The binder covered a largely hydrophobic stretch of the large ribosomal subunit protein uL10 from Actinomycetota, a surface of helices, strand and loops edged with charged side chains. The binder itself was a three-helix miniprotein of 75 residues.

Target: MPKKENMDAVASIKEIFEKNEGLIFTDHSGLKAQDAVAVRDKLIEAGSYLRIIKNTLALIAAREVFSDIDLKEVLTGPTSIIVAEKDIAGTAKIVKEFSRELKALNIKAGILENRLIDSSTVEKLAGLPPREVLLVQLVTAVQAPISGLVNTLSGLSRNLVMVLDAVRAKKESMTN

Starting binder: DDEAVRRIERRRDRLRRQAPEDIDFIFDIAFDSRMRRLRRVQRRIRRGDPEAEEEARELEQRLNLLLDILEAINQ

Modelled complex:
């Protein structure tokens, strides 16, 4: 009989996986408490948060949510999930900076668009210049389900025009 | 429906060859995710699921939006 605490933990991890947000899996071994505060504060500024997980519970949650993703190798050793609601590229940059400075919080893998991506792809995201970071945000926003009939019907066309105008304007200023 | 999928894939292949190397992987990830879902929805249409046709149209719109964005970037 599973304990209530384990069932609650699995359910909360399932909610993280079901949101289809960008995720970064990190090895938090060696992360000191004072450094963890700095990491959490910086992640909050980017619209992200970190959660330490039990691998066996996270694997149960992943198997219930993902049909095509196998997290067994990723969920080996001390593992934290970083959830990037708005800006996975900016979040990846923050994580890479802390990984270098602290020699802790090493990137293991990520999930983007319900796809498992390796650490080298997460590091590519971390290295994107500011213009390309905006393009990542645009691409990931297109995947979001339209919710709320009143607001989404009028907002989709406006959001597209605004973003395309910004991309076009930056492209013209760079190429002229 | 199968024709719509083929048109989307041909347009993607053309636009993808022109894509900047720095960002091409993001479009690949996003496009593959939506195409896999569209193929699942098409199987549901063949089984007569009434909700699947609207879901397919929405996915096609989102795929075309991704391709419009890629086309704008390539210019």
């Amino acid at each position: 009989m599973p304990k209530k605490e384990n069932m609650d933990a699995v359910a909360s991890i399932k909610e993280i996986f079901e949101k289809n947000e960008g995720l970064i899996f990190t090895d938090h071994s060696g992360l000191k408490a004072q450094d963890a505060v700095a990491v959490r504060d910086k992640l909050i500024e980017a619209g992200s948060y970190l959660r330490i997980i039990k691998n066996t519970l996270a694997l149960i949650a992943a198997r219930e949510v993902f049909s095509d993703i196998d997290l067994k190798e990723v969920l080996t050793g001390p593992t934290s999930i970083i959830v990037a609601e708005k800006d996975i590229a900016g979040t990846a940059k923050i994580v890479k900076e802390f990984s270098r400075e602290l020699k802790a919080l090493n990137i293991k893998a990520g999930i983007l668009e319900n796809r498992l991506i390796d650490s080298s792809t997460v590091e590519k995201l971390a290295g994107l210049p500011p213009r390309e970071v905006l393009l990542v945000q645009l691409v990931t926003a297109v995947q979001a389900p339209i919710s709320g009939l009143v607001n989404t019907l009028s907002g989709l066309s406006r959001n597209l025009v605004m973003v395309l105008d910004a991309v076009r304007a930056k492209k013209e200023s760079m190429t002229n | 429906d199968d024709e719509a999928v083929r048109r989307i894939e041909r347009r993607r292949d053309r636009l993808r060859r022109q894509a900047p190397e720095d960002i091409d992987f993001i479009f690949d990830i996003a496009f593959d995710s939506r195409m896999r879902r569209l193929r699942r929805v098409q199987r549901r249409i063949r089984r007569g699921d009434p909700e699947a046709e609207e879901e397919a149209r929405e996915l096609e719109q989102r795929l075309n939006l991704l391709l419009d964005i890629l086309e704008a970037i390539n210019q």

The binder's second helix laid F25 against target T121, K124 and L125, and I26 and F27 against target V139, while its third helix reached target L135, L138 and V142. All structures and binding outcomes here were computed, not measured. Each mutant was built on the baseline, the best design up to that point.

The I23A+R37K mutant, modelled with the target, was seemingly a weaker binder than the starting design. Binder I23 had rested on target E132 and L135, whereas R37 had no lasting contact. The mutant could not be placed reliably, so its contacts offered no explanation.

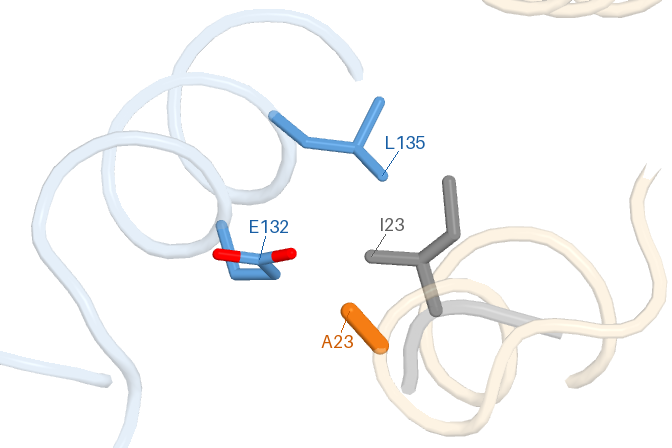
Binder I23A beside target E132 and L135, with the old side chain gray, the new one orange and target residues blue. The close-ups each come from a single predicted structure, whose polar contacts are dashed; the text goes by what most predictions agree on, which may be fewer bonds.

Once R12Y+R37K was made, the binder was predicted to grip far more tightly, and this became the baseline. Neither position touched the target steadily before or after, although binder R34 gained a hydrogen bond to the backbone of target V139. The effect may have been indirect, and could not be assigned to either replacement.

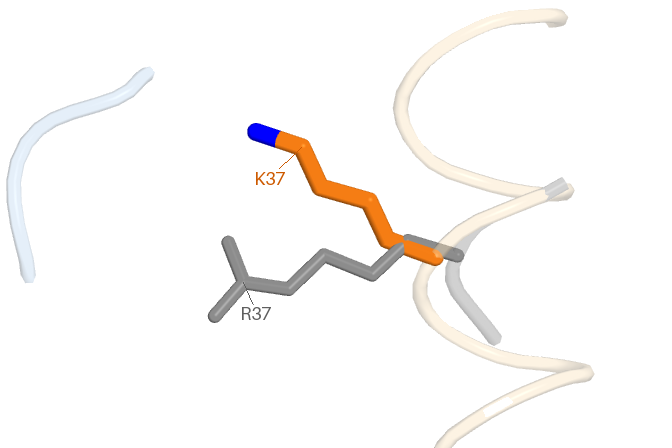
Binder R37K, with no target residue close enough to draw.

With R36Y+R62N+D68R+E71P, the predicted interaction was disfavoured. Binder Y36 replaced an arginine close to the like charge of target R115 and hydrogen-bonded to target S67 and D68, while binder R68 settled against target V163 and V167. However, N62 lay against target V142 and gave up the arginine's hydrogen bond to the target Q143 backbone. That loss, or helix strain from the non-contacting P71, may have outweighed the gains.

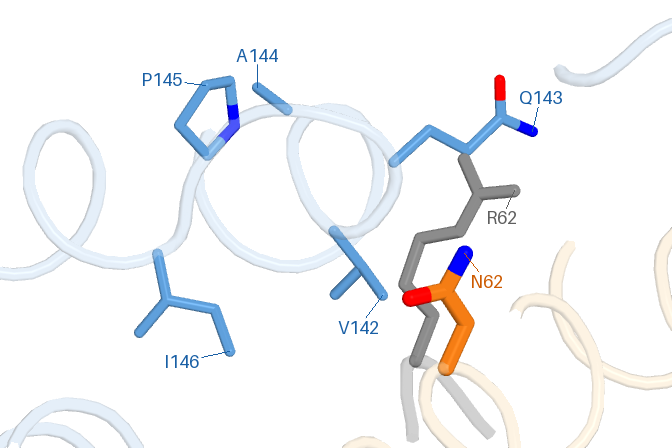
Binder R62N beside target V142 through I146.

According to the model, R34I+R62A likely diminished binding severely. Binder R34 had formed a salt bridge with target E113 as well as its bond to the V139 backbone, and R62 had bonded to the target Q143 backbone. Neither new side chain could donate a hydrogen bond, which plausibly explained why no dependable complex emerged.

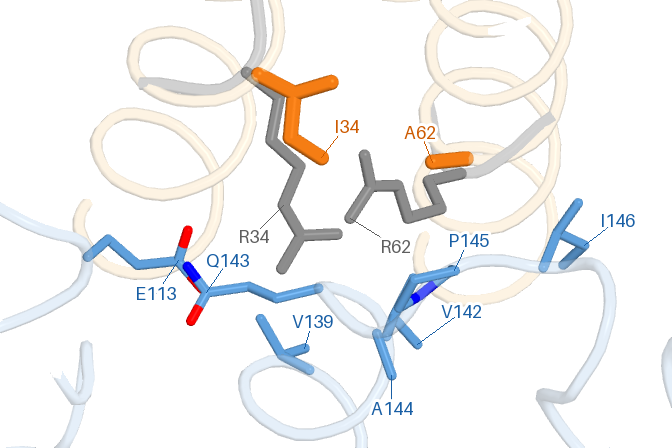
Binder R34I+R62A, laid onto the baseline pose, near target E113, V139 and Q143.

S33N+L65H was a probable impairment in the prediction. Binder N33 kept the serine's hydrogen bond to the target E113 backbone and added another to that residue. H65, more polar than leucine, only grazed target V142, so the extra bond may not have repaid the lost packing.

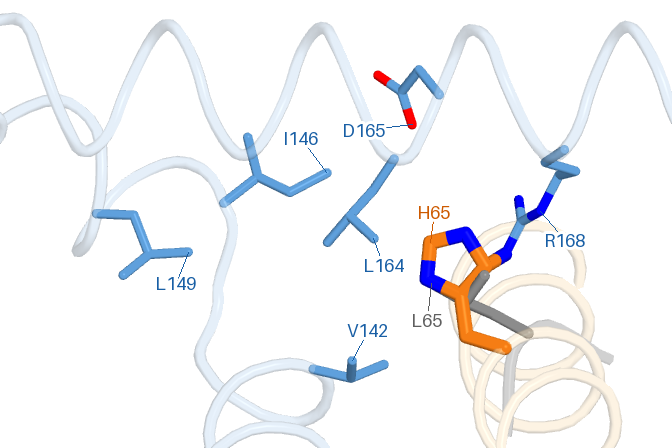
Binder L65H near target V142, I146 and L164.

The predicted affinity of D32R+R34I sank far below the baseline, and its placement was uncertain. Binder D32 had only brushed target R115, but arginine there would bring like charges together. Isoleucine again removed the polar links of binder R34 to target E113 and V139.

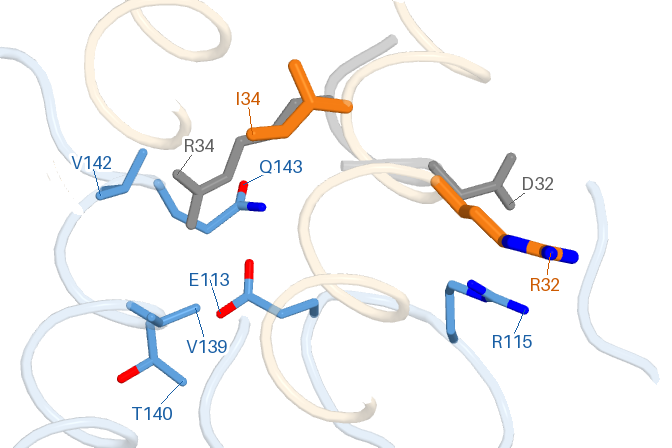
Binder D32R+R34I near target E113, R115 and V139.

Modelled as a lone replacement, I23A appeared to give a much weaker binder. The alanine still met target E132 but no longer reached L135. Binder F25 and I26 picked up target L128 and L112, apparently too little to make up for the lost hydrophobic contact in this background.

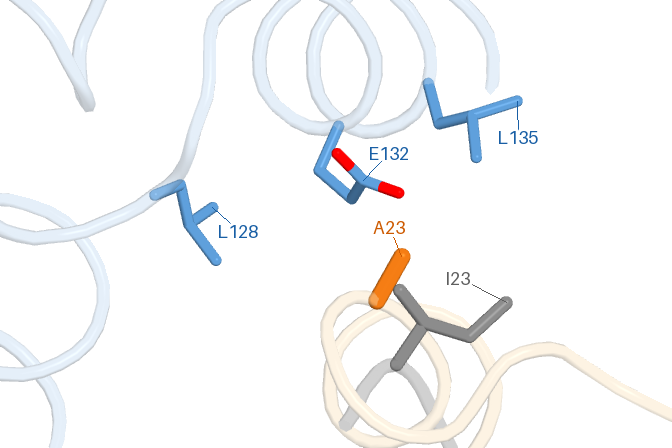
Binder I23A among target L128, E132 and L135.

With F25M+D32N in place, the binder was expected to hold far more loosely, and no convincing arrangement was found. The ring of binder F25 had covered target T121, K124 and L125, a patch that flexible methionine might fill less well. N32 also removed a negative charge near target R115, so either could have been responsible.

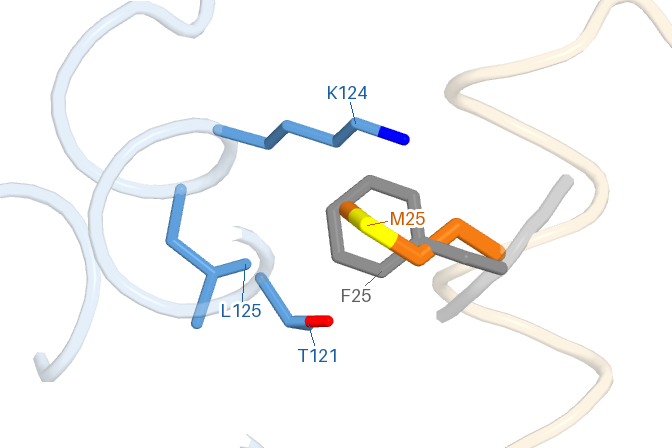
Binder F25M beside target T121, K124 and L125.

Under R34L+L65Q, the computed interaction was strongly disfavoured, again without a reliable placement. Leucine could not reproduce the bonds from binder R34 to target E113 and V139, and glutamine put a polar group where binder L65 had met target V142. Every hydrophobic replacement of R34 had now fared badly, though always alongside another change.

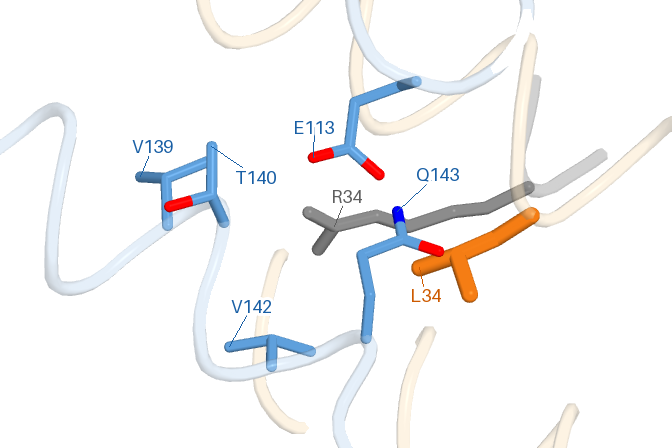
Binder R34L near target E113, V139 and Q143.

The model suggested that Q61Y+I69Y likely diminished binding. Binder position 61 went from no steady contact to skimming target K171, and Y69 kept the isoleucine's contact with target L138 while adding V167. These added contacts did not explain the decline, though tyrosine may have been too bulky at 69.

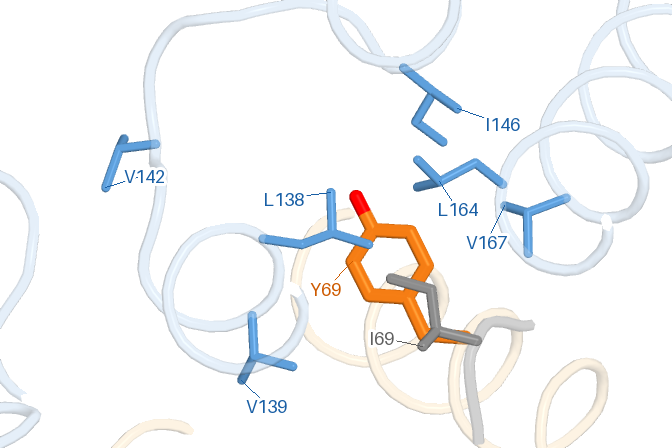
Binder I69Y among target L138, V139, V142 and V167.

A30N+E58M+Q61N+I73V was modelled as a large impairment. Binder N30 touched target V139 as well as E113, V73 added target L160 to L135, and positions 58 and 61 stayed clear. Binder R34 lost its bond to the target V139 backbone, perhaps because the larger residue one helical turn away crowded it.

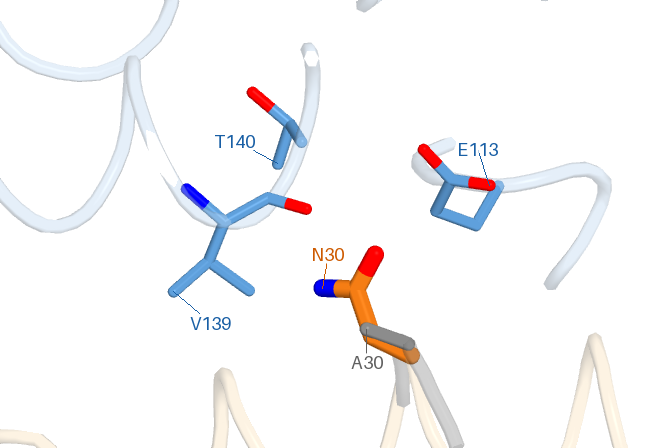
Binder A30N beside target E113, V139 and T140.

With I73A, predicted affinity rose above the baseline, and the replacement was carried forward. Binder A73 lay against target L135 just as the isoleucine had, so the contacts did not account for the gain. Alanine's strong helix preference or smaller size may have helped this end of the third helix settle.

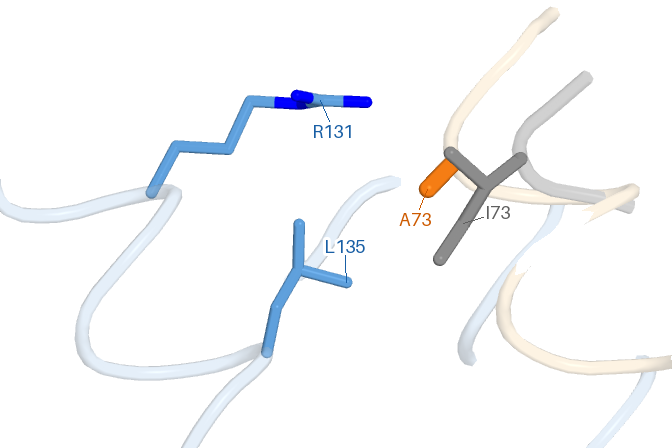
Binder I73A beside target R131 and L135.

In its modelled complex, I23A+L65A seemed a far weaker binder than this new baseline. Binder position 23 stayed on target E132, while position 65 moved from target V167, its partner in the baseline, to V142. Binder I26 lost target L125, and binder D68 and Q75 gained target K171 and K170, suggesting a less favourable seating.

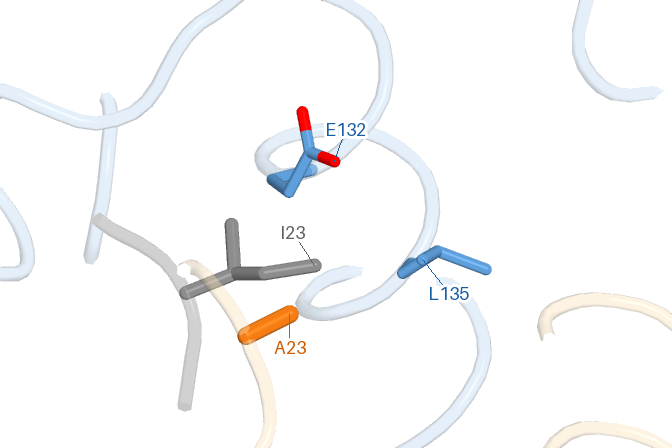
Binder I23A beside target E132 and L135.

After I23N+F27D+A30K+I69D, the predicted grip was far looser, with no trustworthy complex. The original binder residues had lain against target E132, V139, E113 and L138, respectively. Burying aspartates against valine and leucine would be costly, although the four effects could not be separated.

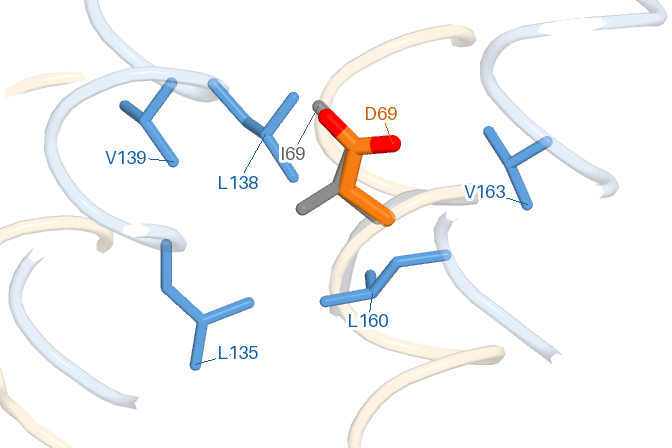
Binder I69D, laid onto the baseline pose, near target L135, L138 and V139.

Under D1S+I23A+L65A+L70M, the predicted interaction was favoured, and all four replacements entered the baseline. Binder A23 only brushed target E132 and L135, while A65 left target V167 for V142 and A144. Binder D22 gained target P129, F25 gained L128, and R62 hydrogen-bonded to Q143. The same two alanines had failed on this very baseline, so D1S, L70M or both made the difference. Neither position touched the target steadily, which pointed to an indirect effect.

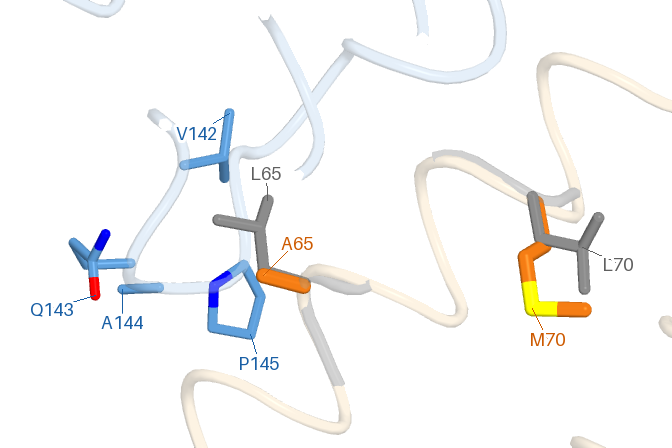
Binder L65A+L70M near target V142 through P145, with the old binder laid onto the new pose.

From the model, E21G+V41A likely enhanced binding, and both replacements were kept. Neither binder position had a steady target contact before or after. Binder A23 settled onto target E132, while I26 lost target V139. Glycine may have relaxed the loop leading into the second helix, but the contacts left the cause open.

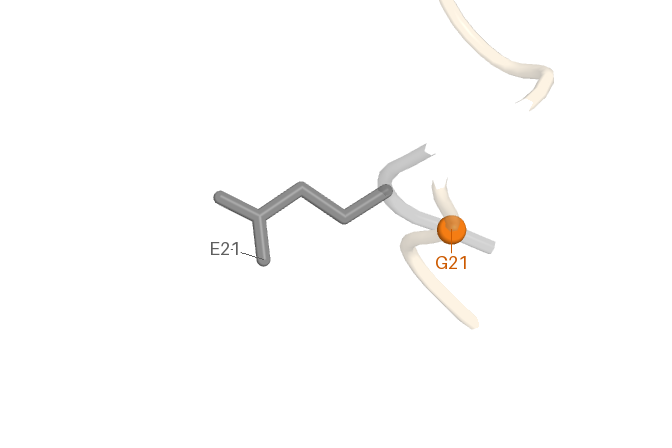
Binder E21G, with no target residue close enough to draw.

That mutant was the best overall, with a confidently modelled interface and predicted binding far better than at the start. It carried D1S+R12Y+E21G+I23A+R37K+V41A+L65A+L70M+I73A.

Final binder: SDEAVRRIERRYDRLRRQAPGDADFIFDIAFDSRMRKLRRAQRRIRRGDPEAEEEARELEQRLNALLDIMEAANQ

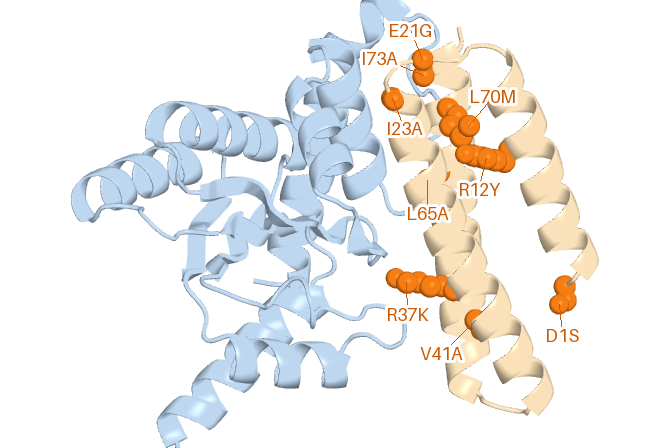
The final complex, with target pale blue, binder pale orange and side chains that differ from the start as orange spheres.

The predictions favoured a hydrophobic centre held by polar links at its edge. In the best design, binder F25 covered target T121, K124, L125 and L128, and I26 met L125 and V136. Binder F27, L66 and I69 gathered around target V139, with I69 also reaching L138 and V142. At the edge, binder R34 and R62 paired with target E113 and hydrogen-bonded to the V139 backbone and Q143, respectively. Binder S33 bonded to the target E113 backbone, D32 paired with target R115, and R40 with target D68.

The predictions also favoured small residues at binder positions 30 and 73, while alanine at 23 and 65 succeeded only alongside changes away from the interface. They argued against removing the arginines at 34 and 62, putting charge on the hydrophobic face, placing polar residues at 65 or adding bulk at 69. Most of that evidence came from combined replacements, so it supported the overall pattern more firmly than any single position.